The starting design was a 121-residue nanobody set against a bacterial DUF4160 domain-containing protein.

Target sequence: MPTIAWFYGIAIRMYFKDHPPPHFEATYGEHEANIAIATGEVIDGRLPRTAARLVKQWTLAHQSELHSNWERARANIPLERIAGLDAD

Starting nanobody: QVQLVESGGGLVQPGGSLRLSCAASGFTFSDYALTWVRQAPGKGPEWIATIANQGYGYYADSTKGRFTISRDNAKNTLYLQMTSLKPEDTALYYCARDRRLSYYGINYKYRGPGTQVTVSS

Predicted structure:
């Protein structure tokens, strides 16, 4: 499963050929959650409150890139890295 | 023991409506996202809608605007309200919980046996 972004100890990953809704996985320590691209909200799983807030902020800032990667993952095309919240 | 049991399927004319139910037991219903999936003969499973544990619904493009997912946490029941039904909606409809993460796809850990929907003149 490719990691497409990393920031503040949070890893962002996306599965190839995953089924909708368009989403990605966020992991922070032992916690993991599936995050809807459309809302930045948790669908399944759990994150600590601060991590969930950062993931939502990041998601809303990068929705077009995330949707592009979702379509690439559905087509089994290599994913592109996305800048994290801590970029430079 | 987790159990999911669907009902409400049947034969309906094009343009008609049906409401599917999924009765859940063996887990704390309000803690989980739930999903409707359909499978037509000879085809792979098709995701229809997911309702997050907080109640927000997400829909496939093929059914958007025609189908509504909802949940009643007091009754441990998931619903799919279907309107403007078309012959291509003919399929076995089942509810599911717990997407399994995998590199090349997702499986549902728990699913019901399904309820048949047939849309025909």
């Amino acid at each position: 499963m490719p990691t497409i972004a990393w920031f503040y100890g949070i890893a962002i990953r996306m599965y190839f050929k995953d089924h909708p809704p368009p989403h990605f996985e966020a992991t922070y320590g032992e916690h993991e959650a599936n995050i809807a691209i459309a809302t930045g909200e948790v669908i399944d799983g759990r994150l600590p409150r601060t991590a969930a807030r950062l993931v939502k902020q990041w998601t809303l800032a990068h929705q077009s890139e995330l949707h592009s990667n979702w379509e690439r993952a559905r087509a089994n095309i290599p994913l592109e890295r996305i800048a994290g919240l801590d970029a430079d | 023991q987790v159990q999911l049991v669907e009902s409400g399927g049947g034969l309906v004319q094009p343009g008609g409506s049906l409401r599917l139910s999924c009765a859940a037991s063996g887990f704390t219903f309000s803690d989980y996202a739930l999903t409707w999936v359909r499978q037509a003969p000879g085809k792979g499973p098709e995701w229809i809608a997911t309702i997050a544990n907080q109640g927000y619904g997400y829909y496939a493009d093929s059914t958007k605007g025609r189908f509504t997912i909802s949940r009643d946490n007091a009754k441990n029941t998931l619903y799919l309200q279907m309107t403007s039904l078309k012959p291509e909606d003919t399929a076995l409809y089942y509810c599911a919980r717990d997407r399994r993460l995998s590199y090349y796809g997702i499986n549902y850990k728990y699913r019901g046996p399904g309820t048949q929907v047939t849309v025909s003149s």

Numbering runs sequentially along each chain, without an antibody scheme. The binder's CDR2 lay across target Pro21, Ala36, Thr39 and Ile43, while framework Trp47 rested on target Pro20 and Pro21. CDR3 gathered around the target's His19 loop.

Every structure and binding effect here was computed, not measured. Each mutant was built on the current lead and ranked against it.

## Y103F+I106F

In CDR3, Tyr103 rested on target Met1 and Phe16, and Ile106 on target His19. The predicted binding verdict on Y103F+I106F: steady. Phe103 held no lasting contact and Phe106 only grazed His19, suggesting that the original packing mattered little. The start remained the current lead.

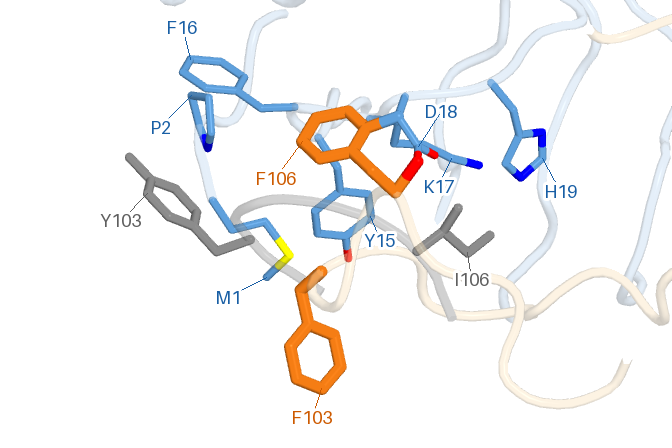
Y103F+I106F near target Met1, Phe16 and His19, with old side chains gray, new ones orange and target residues blue. Dashes in these pictures mark polar contacts in a single prediction; the text goes by what most predictions agree on, which may be fewer bonds.

## Q54V+I106H

Gln54 in CDR2 brushed target Val42, while Ile106 leaned on target His19. The computed verdict on Q54V+I106H was essentially unchanged binding, so neither edit was kept. Neither new residue engaged the target steadily. New polar contacts from CDR1 may have offset packing lost by binder Trp47, Tyr56 and Tyr58.

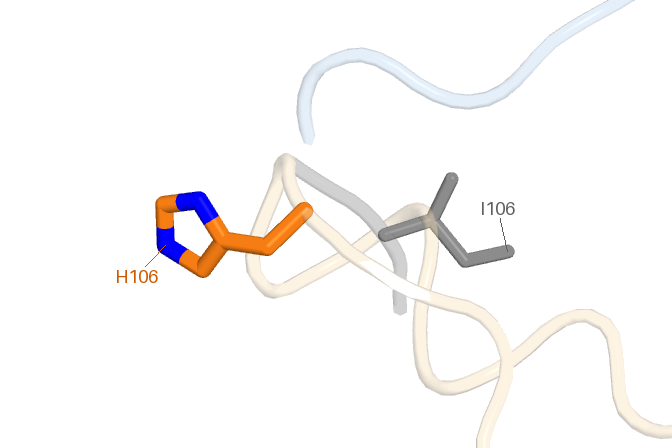
I106H, with the old binder overlaid on the new pose and no target residue close enough to draw.

## Y56T+Y103N

Tyr56 in CDR2 sat against target Thr39, and Tyr103 against target Met1 and Phe16. Y56T+Y103N was predicted to make a better binder and became the current lead. Thr56 hydrogen-bonded to target Glu41, Asn103 skimmed target Lys17, and binder Asp31 gained a salt bridge to target Arg46. A short hydroxyl side chain plausibly suited the acidic Glu41, though neither edit was tested alone.

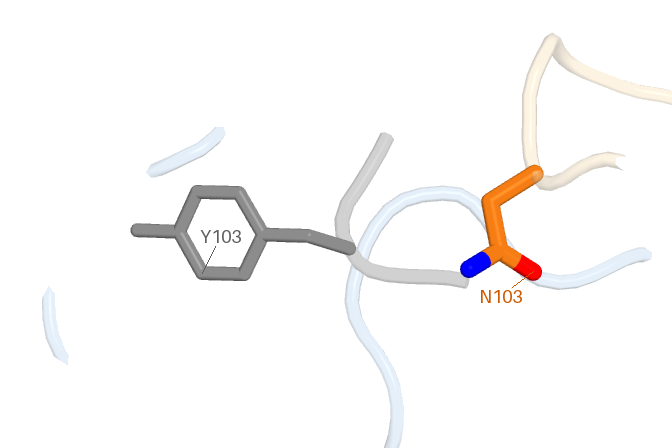
Y103N, with the old binder overlaid on the new pose and no target residue within drawing range.

## N53H+Y58L

In CDR2, Asn53 shared a backbone hydrogen bond with target Ile43. Tyr58 covered target Pro21, Ala36 and Thr39, hydrogen-bonding to the last. The modelled verdict on N53H+Y58L: much worse binding. No reliable pose emerged. Leucine lacks tyrosine's ring and hydroxyl, a likely cost, but His53 may have contributed.

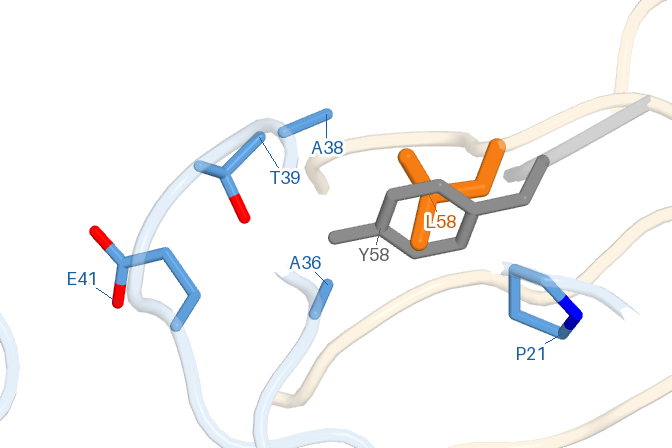
Y58L beside target Pro21, Ala36 and Thr39.

## R100S+S102Y

In CDR3, Arg100 grazed target Tyr15 and Ser102 had no stable partner. The verdict on R100S+S102Y was about the same predicted binding, and the current lead stayed. Neither replacement held a contact, so both positions seemed peripheral in this design.

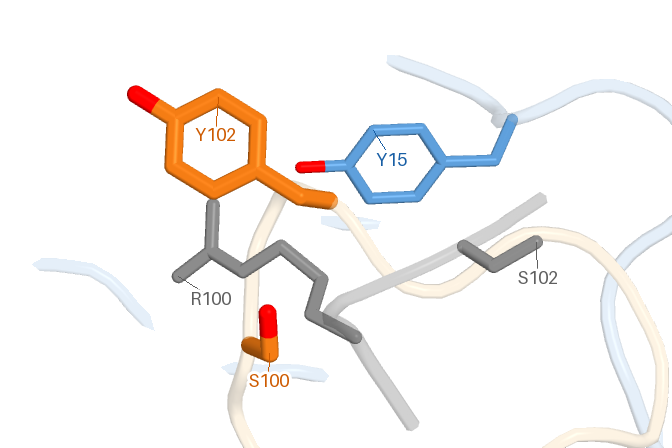
R100S+S102Y near target Tyr15.

## Y32K+L101G

Neither Tyr32 in CDR1 nor Leu101 in CDR3 touched the target consistently. Y32K+L101G was expected to bind better and took over as the current lead. Lys32 lightly met target Asp44, and Gly101 target Tyr15. Such faint contacts explained little, though charge attraction or a more flexible CDR3 could have helped.

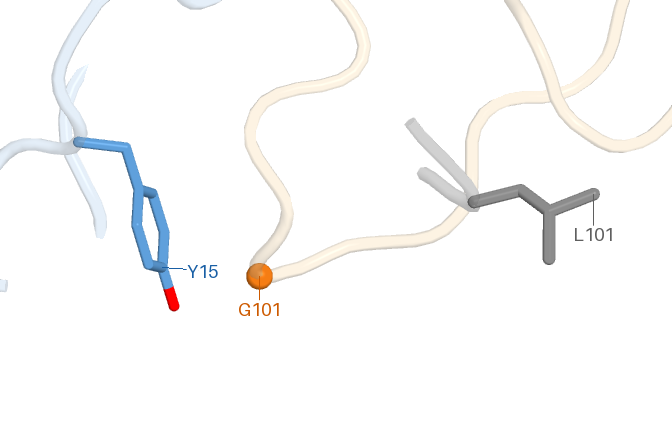
L101G near target Tyr15, with the old binder overlaid on the new pose.

## Y58V+S102L

Binder Tyr58 now reached target Ile43 as well as its earlier partners, and Ser102 brushed target Tyr15 and Asp18. Predicted binding with Y58V+S102L: sharply worsened. The binder could not be placed with confidence. This second failure with a smaller aliphatic residue at 58 pointed to the tyrosine, without isolating it.

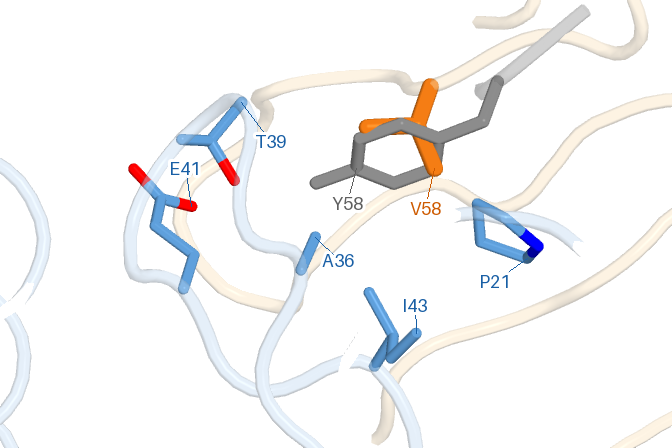
Y58V among target Pro21, Ala36, Thr39 and Ile43.

## N53S+R100V

Binder Asn53 hydrogen-bonded to the backbones of target Ile43 and Gly45. Arg100 now lay against target Glu32 and formed a salt bridge with target Asp44. The computed verdict on N53S+R100V was reduced binding. Ser53 kept only the Ile43 bond, and Val100 had no steady partner. Losing the charge pair, the Gly45 bond or both probably mattered.

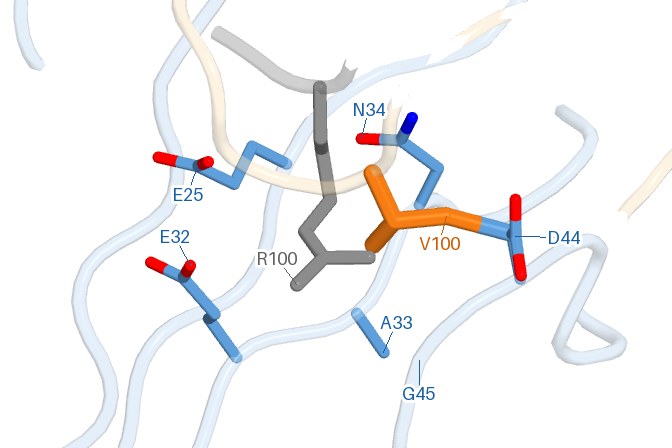
R100V near target Glu32, Asn34 and Asp44.

## N53L+I106L

Binder Asn53 still bonded to target Ile43 and Gly45, while Ile106 had no lasting contact. N53L+I106L was predicted to give a stronger binder and became the current lead. Leu53 kept the Ile43 backbone bond and settled against target Asp44. Leu106 grazed target His19 and Pro20, and binder Arg99 gained a backbone hydrogen bond to His19. Together these gains apparently outweighed the lost Gly45 bond.

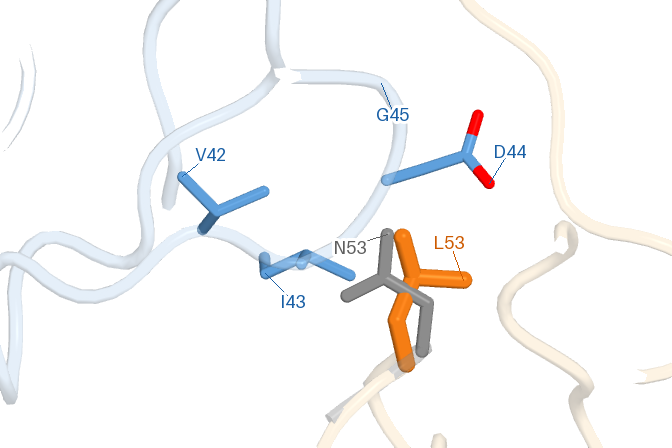
N53L alongside target Val42, Ile43, Asp44 and Gly45.

## T50V+N103P

Thr50 in CDR2 rested on target Pro21, and Asn103 skimmed target Phe16 and Lys17. The modelled verdict on T50V+N103P: far weaker binding. Val50 additionally reached target Ile43, and Pro103 kept the same light contacts. However, binder Ala33 and Leu53 lost backbone hydrogen bonds to target Asp44 and Ile43, respectively. Either the new packing or a stiffer CDR3 may have disturbed that alignment.

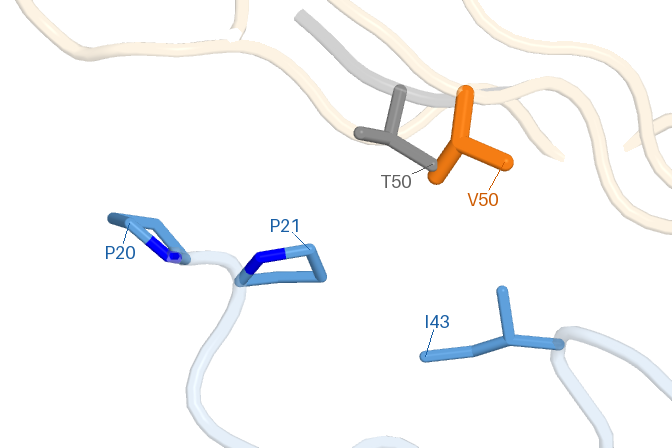
T50V beside target Pro20, Pro21 and Ile43.

## T50L+S102F

Binder Thr50 sat on target Pro21, and Ser102 just reached target Tyr15. The verdict on T50L+S102F was lower predicted binding. Leu50 added target Ile43 and Phe102 pressed against Tyr15, but binder Ala33, Asp98 and Arg99 lost hydrogen bonds. The extra hydrophobic contact seemed a poor trade.

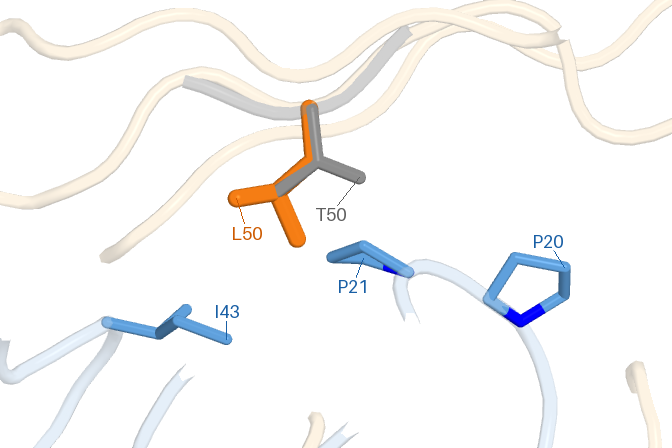
T50L near target Pro20, Pro21 and Ile43.

## A52M+S102I

Ala52 in CDR2 nestled against target Ile43, while Ser102 brushed target Tyr15. Against the current lead, A52M+S102I was predicted to make a far poorer binder. With no trustworthy pose, the cause stayed uncertain, but methionine may have been too large for alanine's space.

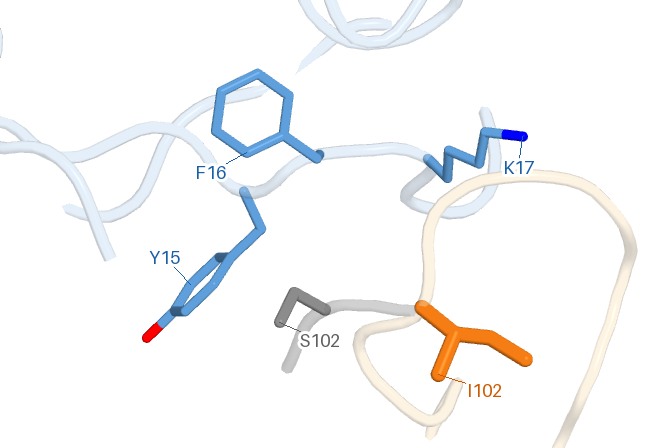
S102I overlaid on the earlier design's pose, near target Tyr15, Phe16 and Lys17.

## N103R+Y108F

In CDR3, Asn103 grazed target Phe16 and Lys17, and Tyr108 lay against target His19. Computed binding with N103R+Y108F: worsened. Arg103 found no stable partner, while Phe108 stayed on His19. The contacts did not clearly explain the drop.

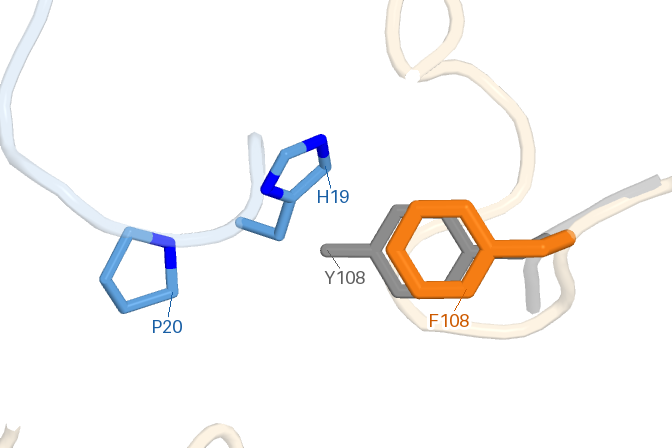
Y108F beside target His19 and Pro20.

## G101Y+S102Y

Binder Gly101 and Ser102 both touched target Tyr15 lightly. The predicted verdict on G101Y+S102Y was reduced binding. Tyr101 leaned on Tyr15, whereas Tyr102 held no contact. Binder Arg99 gained interactions, including a salt bridge to target Asp18, but hydrogen bonds to target His19 and Asp44 disappeared. The bulky rings may have reshaped the loop.

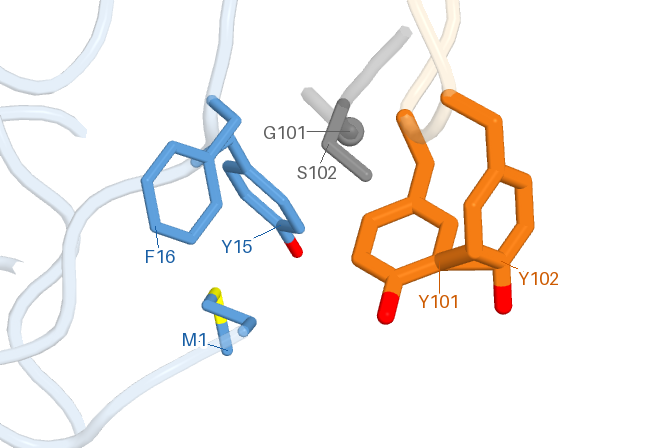
G101Y+S102Y near target Met1, Tyr15 and Phe16.

## G105S+Y108T

Gly105 in CDR3 shared a backbone hydrogen bond with target Lys17, and Tyr108 rested on target His19. G105S+Y108T was expected to bind less well than the current lead. The pose shifted, Ser105 only grazed His19, and Thr108 lost contact. Hydrogen bonds to His19 and binder Arg100's salt bridge to target Asp44 also went. Glycine's flexibility, the ring or both probably helped seat CDR3.

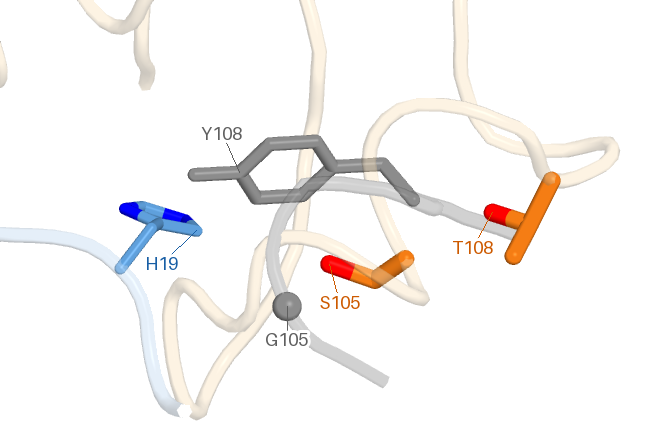
G105S+Y108T near target His19, with the old binder overlaid on the new pose.

## Y104A+Y108L

Tyr104 in CDR3 skimmed target Lys17, while Tyr108 met target His19. The modelled binding verdict on Y104A+Y108L: worsened. Ala104 kept its faint contact, but Leu108 left His19 and binder Arg99 lost its backbone bond there. Leucine may have been a poor substitute for a flat ring against histidine.

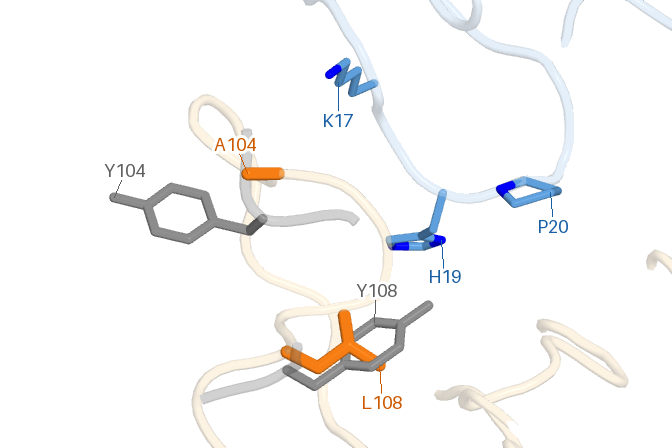
Y104A+Y108L near target Lys17, His19 and Pro20.

## T50L+G105Q

Binder Thr50 touched target Pro21, and Gly105 bonded to the backbone of target Lys17. The verdict on T50L+G105Q was weaker computed binding. Leu50 again added target Ile43, while Gln105 lost the Lys17 bond and merely brushed target His19. Binder Arg99 and Arg100 also lost polar contacts. As in every mutant at position 50, binder Ala33 lost its bond to target Asp44, hinting at a shared disturbance.

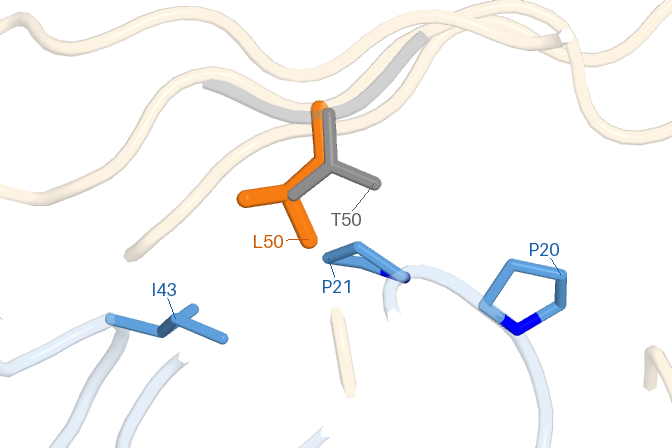
T50L among target Pro20, Pro21 and Ile43.

## A52V+R100K

Binder Ala52 sat against target Ile43. Arg100 formed salt bridges with target Glu32 and Asp44 and rested on target Asn34. A52V+R100K was predicted to leave a much poorer binder, with no dependable pose. Valine may have crowded Ile43, or lysine may have failed to span both acids as arginine's broad guanidinium group did.

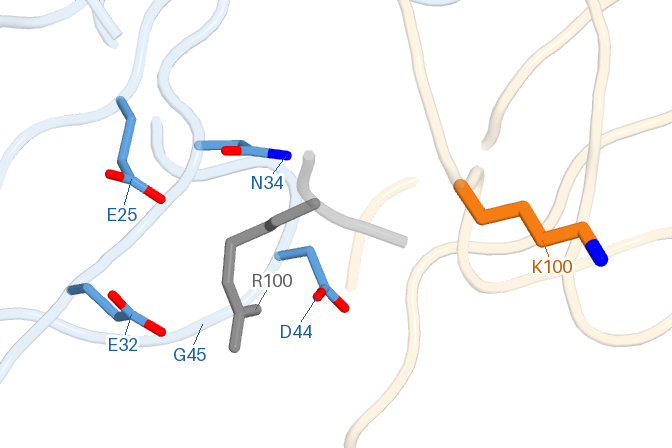
R100K overlaid on the earlier design's pose, near target Glu32, Asn34 and Asp44.

## The overall ranking

The best design carried Y56T+Y103N, Y32K+L101G and N53L+I106L. Its predicted binding ranked far above the start's, with a confidently modelled interface.

Final nanobody: QVQLVESGGGLVQPGGSLRLSCAASGFTFSDKALTWVRQAPGKGPEWIATIALQGTGYYADSTKGRFTISRDNAKNTLYLQMTSLKPEDTALYYCARDRRGSNYGLNYKYRGPGTQVTVSS

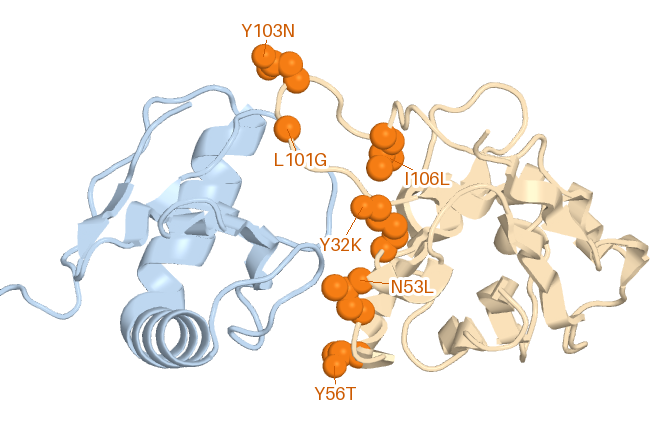
The final complex, with the target pale blue, the binder pale orange and side chains that differ from the start as orange spheres.

## What this target wants

Because edits came in pairs, single-position preferences remain inferences. Around target Pro21 and Ile43, the predictions favored a closely fitted binder surface: aromatic Trp47 and Tyr58, small Ala33 and Ala52, and Thr50. Binder Leu53 supplied a backbone bond to target Ile43 and packing on target Asp44, while Thr56 offered a hydrogen bond to target Glu41.

In CDR3, they favored Arg100 between target Glu32 and Asp44, Gly105 bonding to the backbone of target Lys17, and a grip on target His19 from Asp98, the Arg99 backbone and the Tyr108 ring.

The predictions argued against replacing binder Tyr58, Gly105 or Tyr108, enlarging Ala52, making position 50 more hydrophobic, or adding bulk at 101 and 102 in the final loop. Extra packing was generally disfavored when it cost the hydrogen bonds to target His19, Ile43 and Asp44.